# Editing a minibinder against a Desulfovibrio SRPBCC protein

The target is an SRPBCC domain-containing protein from Desulfovibrio.

Target sequence: MSGLFSHIMERTITVEATPWTLWKVLTEFSGYGSWNALYPEAEGAPRVGADIDAFVRLVSDKPMRTTLRVLAAEHSKELVWMARYALPGFLDMTHCFIIAPVDRYGSRFTHGIRVSGILTPLYAKALRNVAEPNLERMTQSLKARAEARR

Starting binder: DDANGPKVTVYDRDADGRLLSSADYVILAANLFPENGQQAVRLRLRDLRTGERRTVVVRPGSRNVEPIPAP

Modelled complex:
């Protein structure tokens, strides 16, 4: 099931900033327009059950307006949100962020997007050519921004 | 090929919601588009039995189109 109707993209990096600092950069949604290639705009709260009004470069270079429902939010540790396009099971996107301390001054940052649903095969090329590069750019920009604030 | 692509059932109903017919289709193309702050999708379909082509729009909350799970 997972290979044909699921697309998973994940990145893990070490960041020379505390988990608290990473969390602040990740959840300052009003700042996304200055650094986040995957989510050029976002507004909302990092609270379970909240909706974040966002734009996403997931399947097209043109940002797509998307409501992200927060599924988990543990300060400095975990953030998870999801979106469903059209109907549940058609094209569902979940973005998970995990932050863990490494030594006194650093963090391990892992985040990944799972796209699933019956439309996923029709978007596999777009996910590889649009979403994956934007996830990579988000990863590196988050690192740079967090390290600049330490 | 087309026969192995993603599939849906489309349900045709009367004004009272009573099921009149249904058929299974392979999805030839899908185009997401924004409508009233939500994402809808336009599907180009081919009937698996007859080959007839059809375009349907699937909106949040629709009860007339269901995904067919992959085997």

All structures and binding changes here were predicted computationally, and none was confirmed by measurement.

## P6D, P67L and I68V

Given P6D, P67L and I68V, the first design was expected to bind far less well than the starting binder, which remained the reference, meaning the best design so far.

The binder's loop residue P6 had rested against target I118 and L122, whereas aspartate only grazed P121 and L122. On binder strand 5, L67 kept the old proline's contact with target F90 but lost I118, and V68 gave up a faint touch on I118. A charge beside hydrophobic side chains was a plausible cost, though the edits could not be separated.

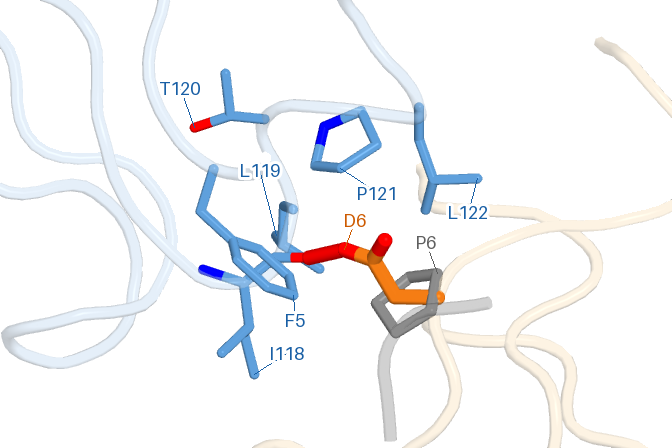
P6D near target I118, P121 and L122, with the old side chain gray, the new one orange and target residues blue. These views use one predicted model apiece and draw its polar contacts as dashes; the text goes by what most predictions agree on, which may be fewer bonds.

## L32V, V41I and P71I

With L32V, V41I and P71I, predicted association with the target deteriorated, and the edits were dropped.

On binder strand 2, V32 preserved leucine's contacts with target M64 and Y123, including a backbone hydrogen bond to Y123, and added Y85. On strand 3, I41 added target F90 to A86 and L119. Position 71 made no lasting contact either way. Binder I27 and S62 lost their hold on target L122 and L87, respectively, so the local gains may have come at the expense of the wider fit.

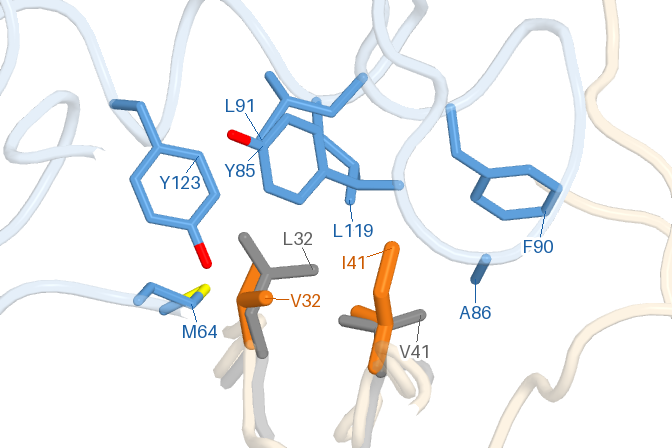
L32V and V41I among target M64, Y85, A86, F90, L119 and Y123.

## Y11F

Y11F appeared favorable to binding in the prediction, and this design became the reference.

The edit removed a hydroxyl from binder strand 1, where neither ring made steady contact with the target. Binder S62 even slipped off target L87. The contacts did not explain the gain.

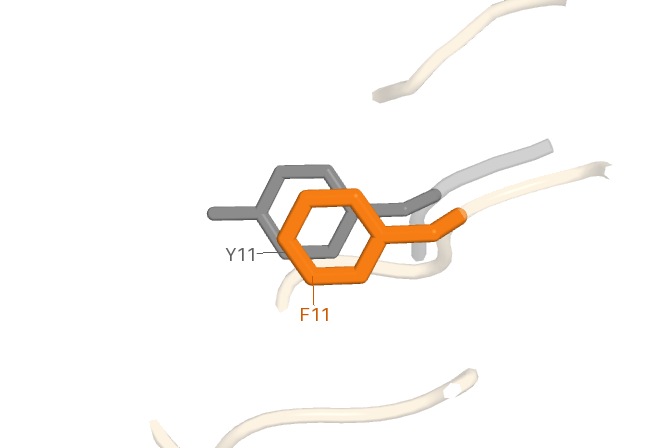
Y11F, with no target residue near enough to draw.

## S21A and A70P

Given S21A and A70P, the design was expected to surpass the reference, and both edits were carried forward.

Position 21, on binder strand 2, stayed clear of the target. In the C-terminal loop, P70 lay against target F5 just as alanine had, and binder S62 returned to target L87. Proline restricts the backbone and may have steadied the tail against the aromatic ring, but it was never tested without S21A.

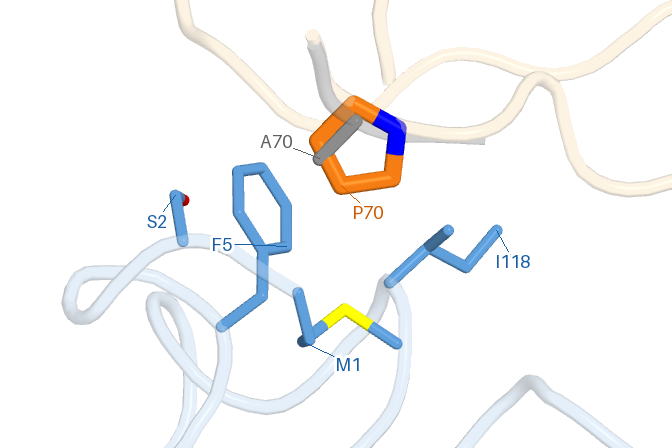
A70P beside target M1, S2, F5 and I118.

## L19V and N31T

With L19V and N31T, modelled binding held about level, so the reference stayed as it was.

Binder loop position 19 had no steady target contact, and position 31 on strand 2 only brushed target Y123, before and after. Binder V65 picked up target F90 with no evident benefit. Both edited sites seemed peripheral enough to accept these modest swaps.

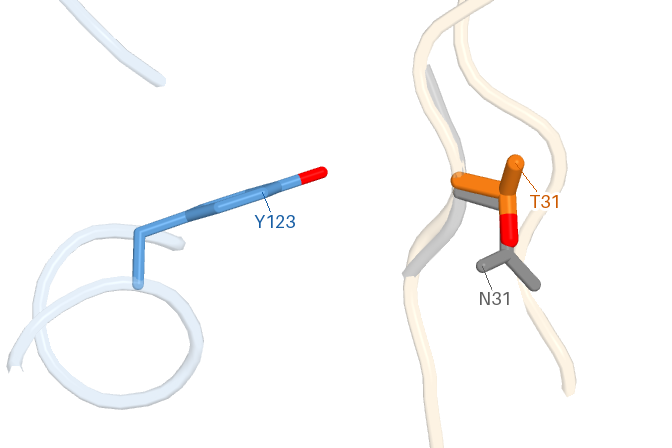
N31T next to target Y123.

## L32I and V65K

The pair L32I and V65K was predicted to be strongly unfavorable to binding and was discarded.

I32 still touched target M64 and Y123, but the backbone hydrogen bond to Y123 disappeared. On binder strand 5, lysine skimmed target L87 and F90 as valine had, now bringing a charge near those nonpolar groups. Binder I27 and S62 also lost contacts. Either the reshaped side chain at 32 or the new charge could have been responsible.

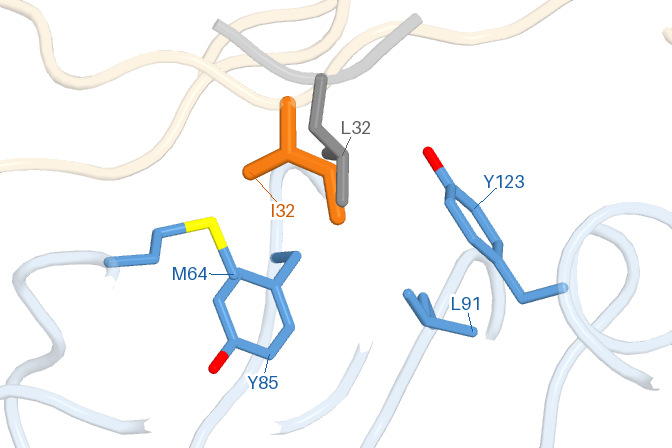
L32I among target M64, Y85, L91 and Y123.

## G5L, V56I and P67I

Given G5L, V56I and P67I, the design was expected to outperform the reference, and it took over that role.

On binder strand 5, I67 retained proline's contacts with target F90 and I118 and also reached G89. Isoleucine favors strands and offers a branched hydrophobic surface, which may have suited this patch. Neither L5 in the binder's opening loop nor I56 on strand 4 contacted the target steadily. Elsewhere, binder N4 gained target L4, and binder V41 gained target F90 while V8 lost it. The credit belonged to the edits as a group.

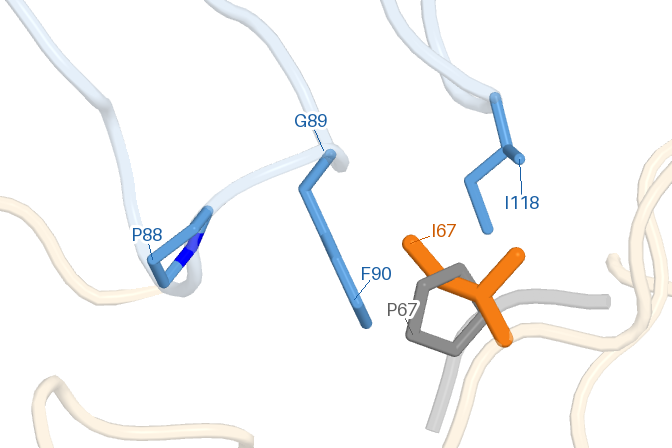
P67I beside target P88, G89, F90 and I118.

## N4I and I67M

With N4I and I67M, computed binding weakened, and neither edit was kept.

Binder I4 met target L4 much as asparagine had. M67 held on to target G89 and I118 but lost F90, as did binder V41 and V58. Flexible, unbranched methionine may have supported the packing around that ring less well than isoleucine, although N4I could also have contributed.

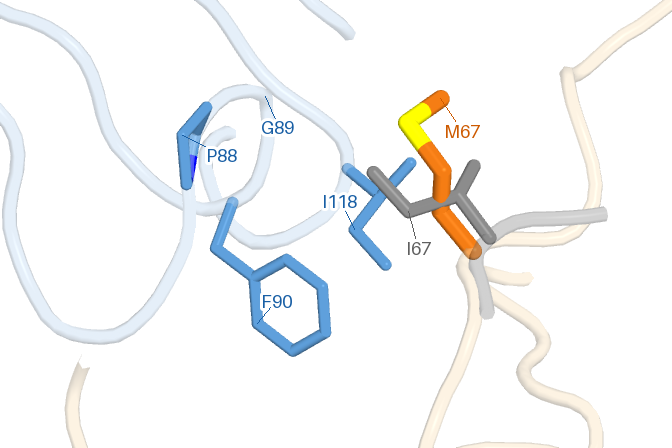
I67M beside target P88, G89, F90 and I118.

## P6E and L32F

P6E and L32F together looked unfavorable to predicted binding, leaving the reference unchanged.

Binder E6 traded target I118 and L122 for P121, leaving the hydrophobic pair much as aspartate had. The larger F32 added target L91 and L119 to leucine's partners M64, Y85 and Y123, but lost the backbone hydrogen bond to Y123. The extra packing apparently could not offset the losses at the two sites.

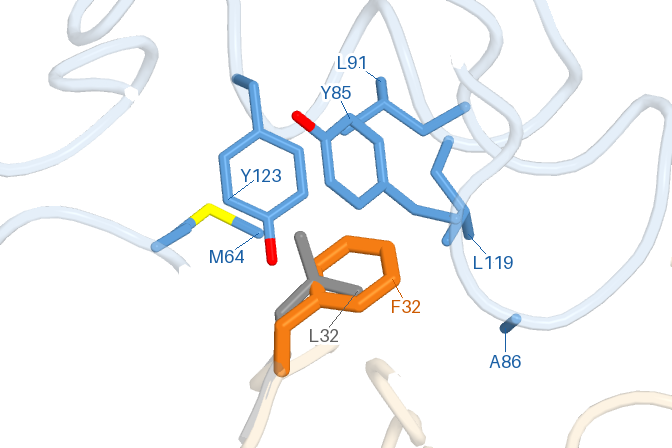
L32F among target M64, Y85, L91, L119 and Y123.

## V41I

Given V41I alone, the design was expected to fall far short of the reference, so valine stayed.

Binder V41 had sat against target A86 and F90. Isoleucine kept A86 but exchanged F90 for L119, and the backbone hydrogen bond from binder L32 to target Y123 vanished. In the earlier V41I design, isoleucine had reached F90 and that bond had survived, yet predicted binding also fell. A reading that fits both is that the extra carbon crowded a snug site and shifted neighboring contacts.

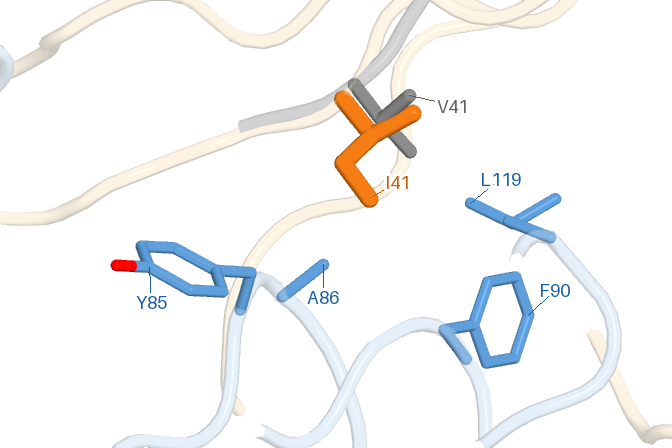
V41I among target Y85, A86, F90 and L119.

## N4L and A29L

With N4L and A29L, the modelled association worsened, and the pair was set aside.

Leucine at binder position 4 touched the target's own L4, as asparagine had. On binder strand 2, L29 only glanced off target L122, like the alanine before it. The added hydrophobic bulk found no new partners, and the contacts gave no clear reason for the decline.

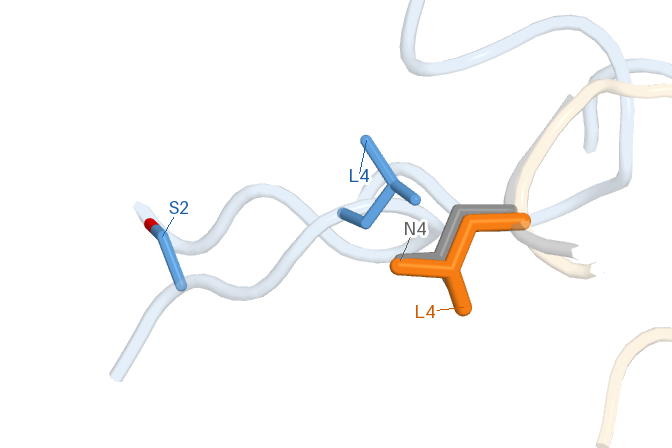
Binder edit N4L near target S2 and L4.

## L28F, A30L and V41R

The combination of L28F, A30L and V41R was computed to be very unfavorable to binding and was not retained.

The design could not be placed reliably on the target, so its contacts were unknown. In the reference, binder L28 grazed target L122, A30 lay against target L119 with its backbone hydrogen-bonded to Y123, and V41 met target A86 and F90. Crowding at 30 or a long, charged arginine in the nonpolar site at 41 could have disrupted that arrangement.

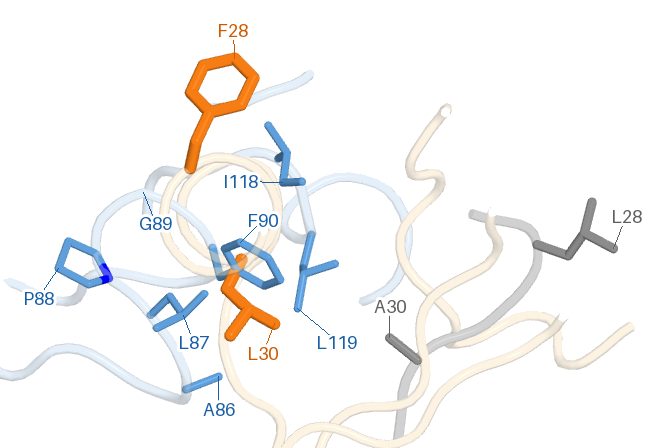
A30L and L28F laid onto the reference's pose, near target A86, F90, I118 and L119.

## P6V

Given P6V, the design was expected to bind much more weakly than the reference, and proline was kept.

Binder V6 still touched target I118 but no longer L122. The changes spread: binder N4 left target L4, Q39 left M64, and L32 lost its backbone hydrogen bond to Y123, despite some new packing nearby. Since uncharged valine fared poorly, as had the designs with acidic replacements, proline's ring shape and backbone constraint probably mattered beyond simple hydrophobicity.

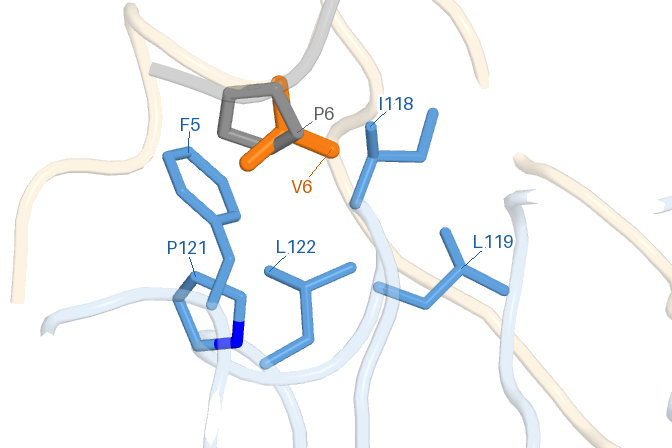
P6V beside target F5, I118, P121 and L122.

## L28A

With L28A, predicted binding declined, so the reference kept its leucine.

Both residues at this position on binder strand 2 made only marginal contact with target L122. Farther away, binder Q39 lost target M64 and V41 lost F90, while binder P34 and V8 picked up those respective partners. The effect was probably indirect, perhaps because a large aliphatic side chain supported the binder's own sheet.

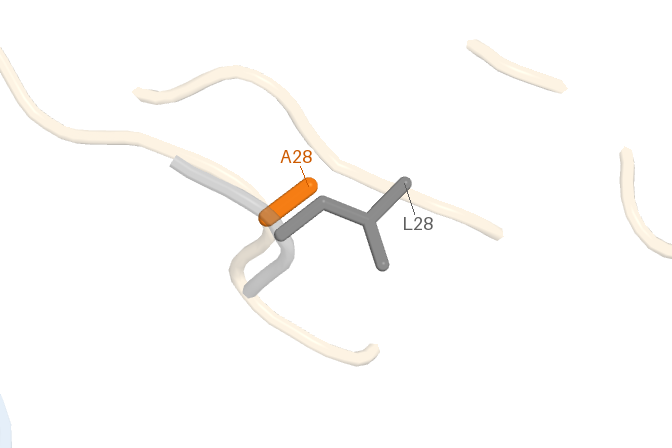
L28A, with no target residue close enough to show.

## K7H and L32P

K7H with L32P seemed highly unfavorable to binding in the model, and both were dropped.

On binder strand 1, H7 brushed target I118 as lysine had. P32 kept contact with target M64, Y85 and Y123 but lost the backbone hydrogen bond to Y123. Proline has no amide hydrogen and fits poorly in most strands, making it the likelier culprit. Binder Q39 also slid from target M64 and R65 to T66 and T67.

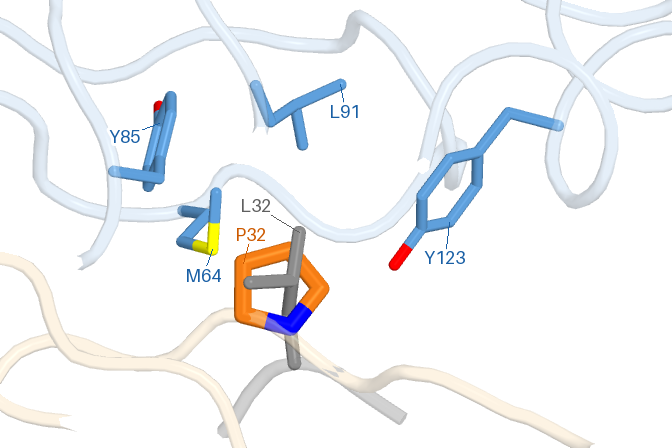
L32P among target M64, Y85, L91 and Y123.

## L28F, A30E and L43T

Given L28F, A30E and L43T, the design was expected to trail the reference by a wide margin and was not adopted.

No trustworthy bound arrangement emerged. Glutamate replaced the small binder alanine that had nestled against target L119, while threonine replaced a strand 3 leucine lightly touching target F90 and L119. Both designs that enlarged position 30 lost a reliable pose, suggesting limited room there, but both also carried L28F, so the cause stayed open.

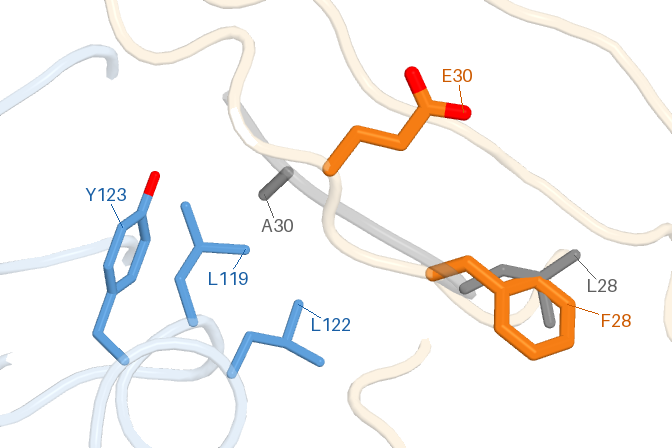
A30E and L28F laid onto the reference's pose, near target L119, L122 and Y123.

## G37S

With G37S, the computed association stayed about the same, and the reference was retained.

Glycine in this binder loop had scarcely reached target R65. Serine leaned against it and formed a hydrogen bond, yet brought no clear benefit. Such a bond may do little more than replace those each partner would make with water.

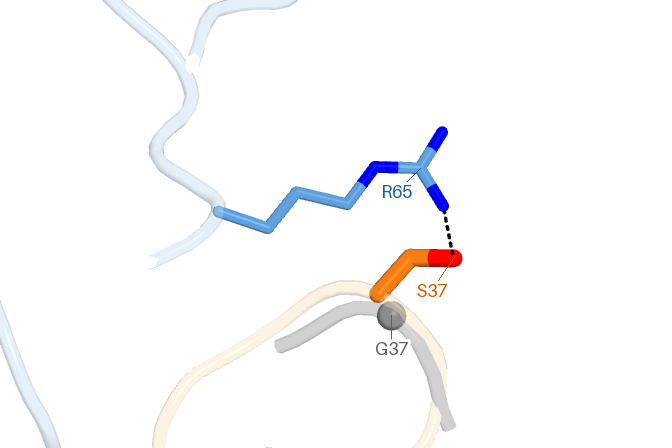
G37S next to target R65.

## What the target wants

The best design overall carried G5L, Y11F, S21A, V56I, P67I and A70P. Its predicted binding was far better than the starting binder's, and its interface was modelled with confidence.

Final binder: DDANLPKVTVFDRDADGRLLASADYVILAANLFPENGQQAVRLRLRDLRTGERRTIVVRPGSRNVEIIPPP

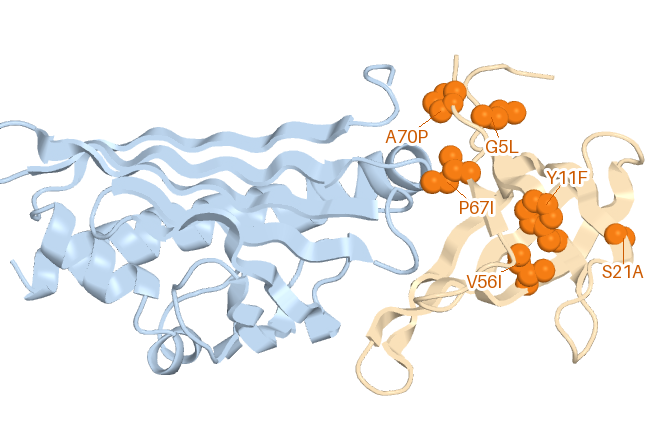
The final complex, with the target pale blue, the binder pale orange and side chains that differ from the start as orange spheres.

The predictions favor a closely fitted, mostly hydrophobic binder face. Against the target's helical L119 and Y123, they favor small A30 and leucine at 32, both with backbone hydrogen bonds to Y123, and L32 also covering M64 and Y85. Around the target's loop from A86 to F90, they favor compact V41 and branched I67, supported by binder V58 and S62. Proline suits binder position 6 against target I118 and L122, and appears to suit position 70 against target F5.

Binder Q39 supplies a polar anchor, hydrogen-bonding to the backbones of target R65 and A86. Like I27, which meets target L119, it was never edited, so alternatives remain untested. Positions with little or no target contact also count, with F11 and L28 preferred.

The predictions argue against replacing P6 or L32, enlarging A30 or V41, and putting charges beside the hydrophobic patches, though several of these warnings rest on combined edits. They favor preserving the existing fit over adding contacts for their own sake.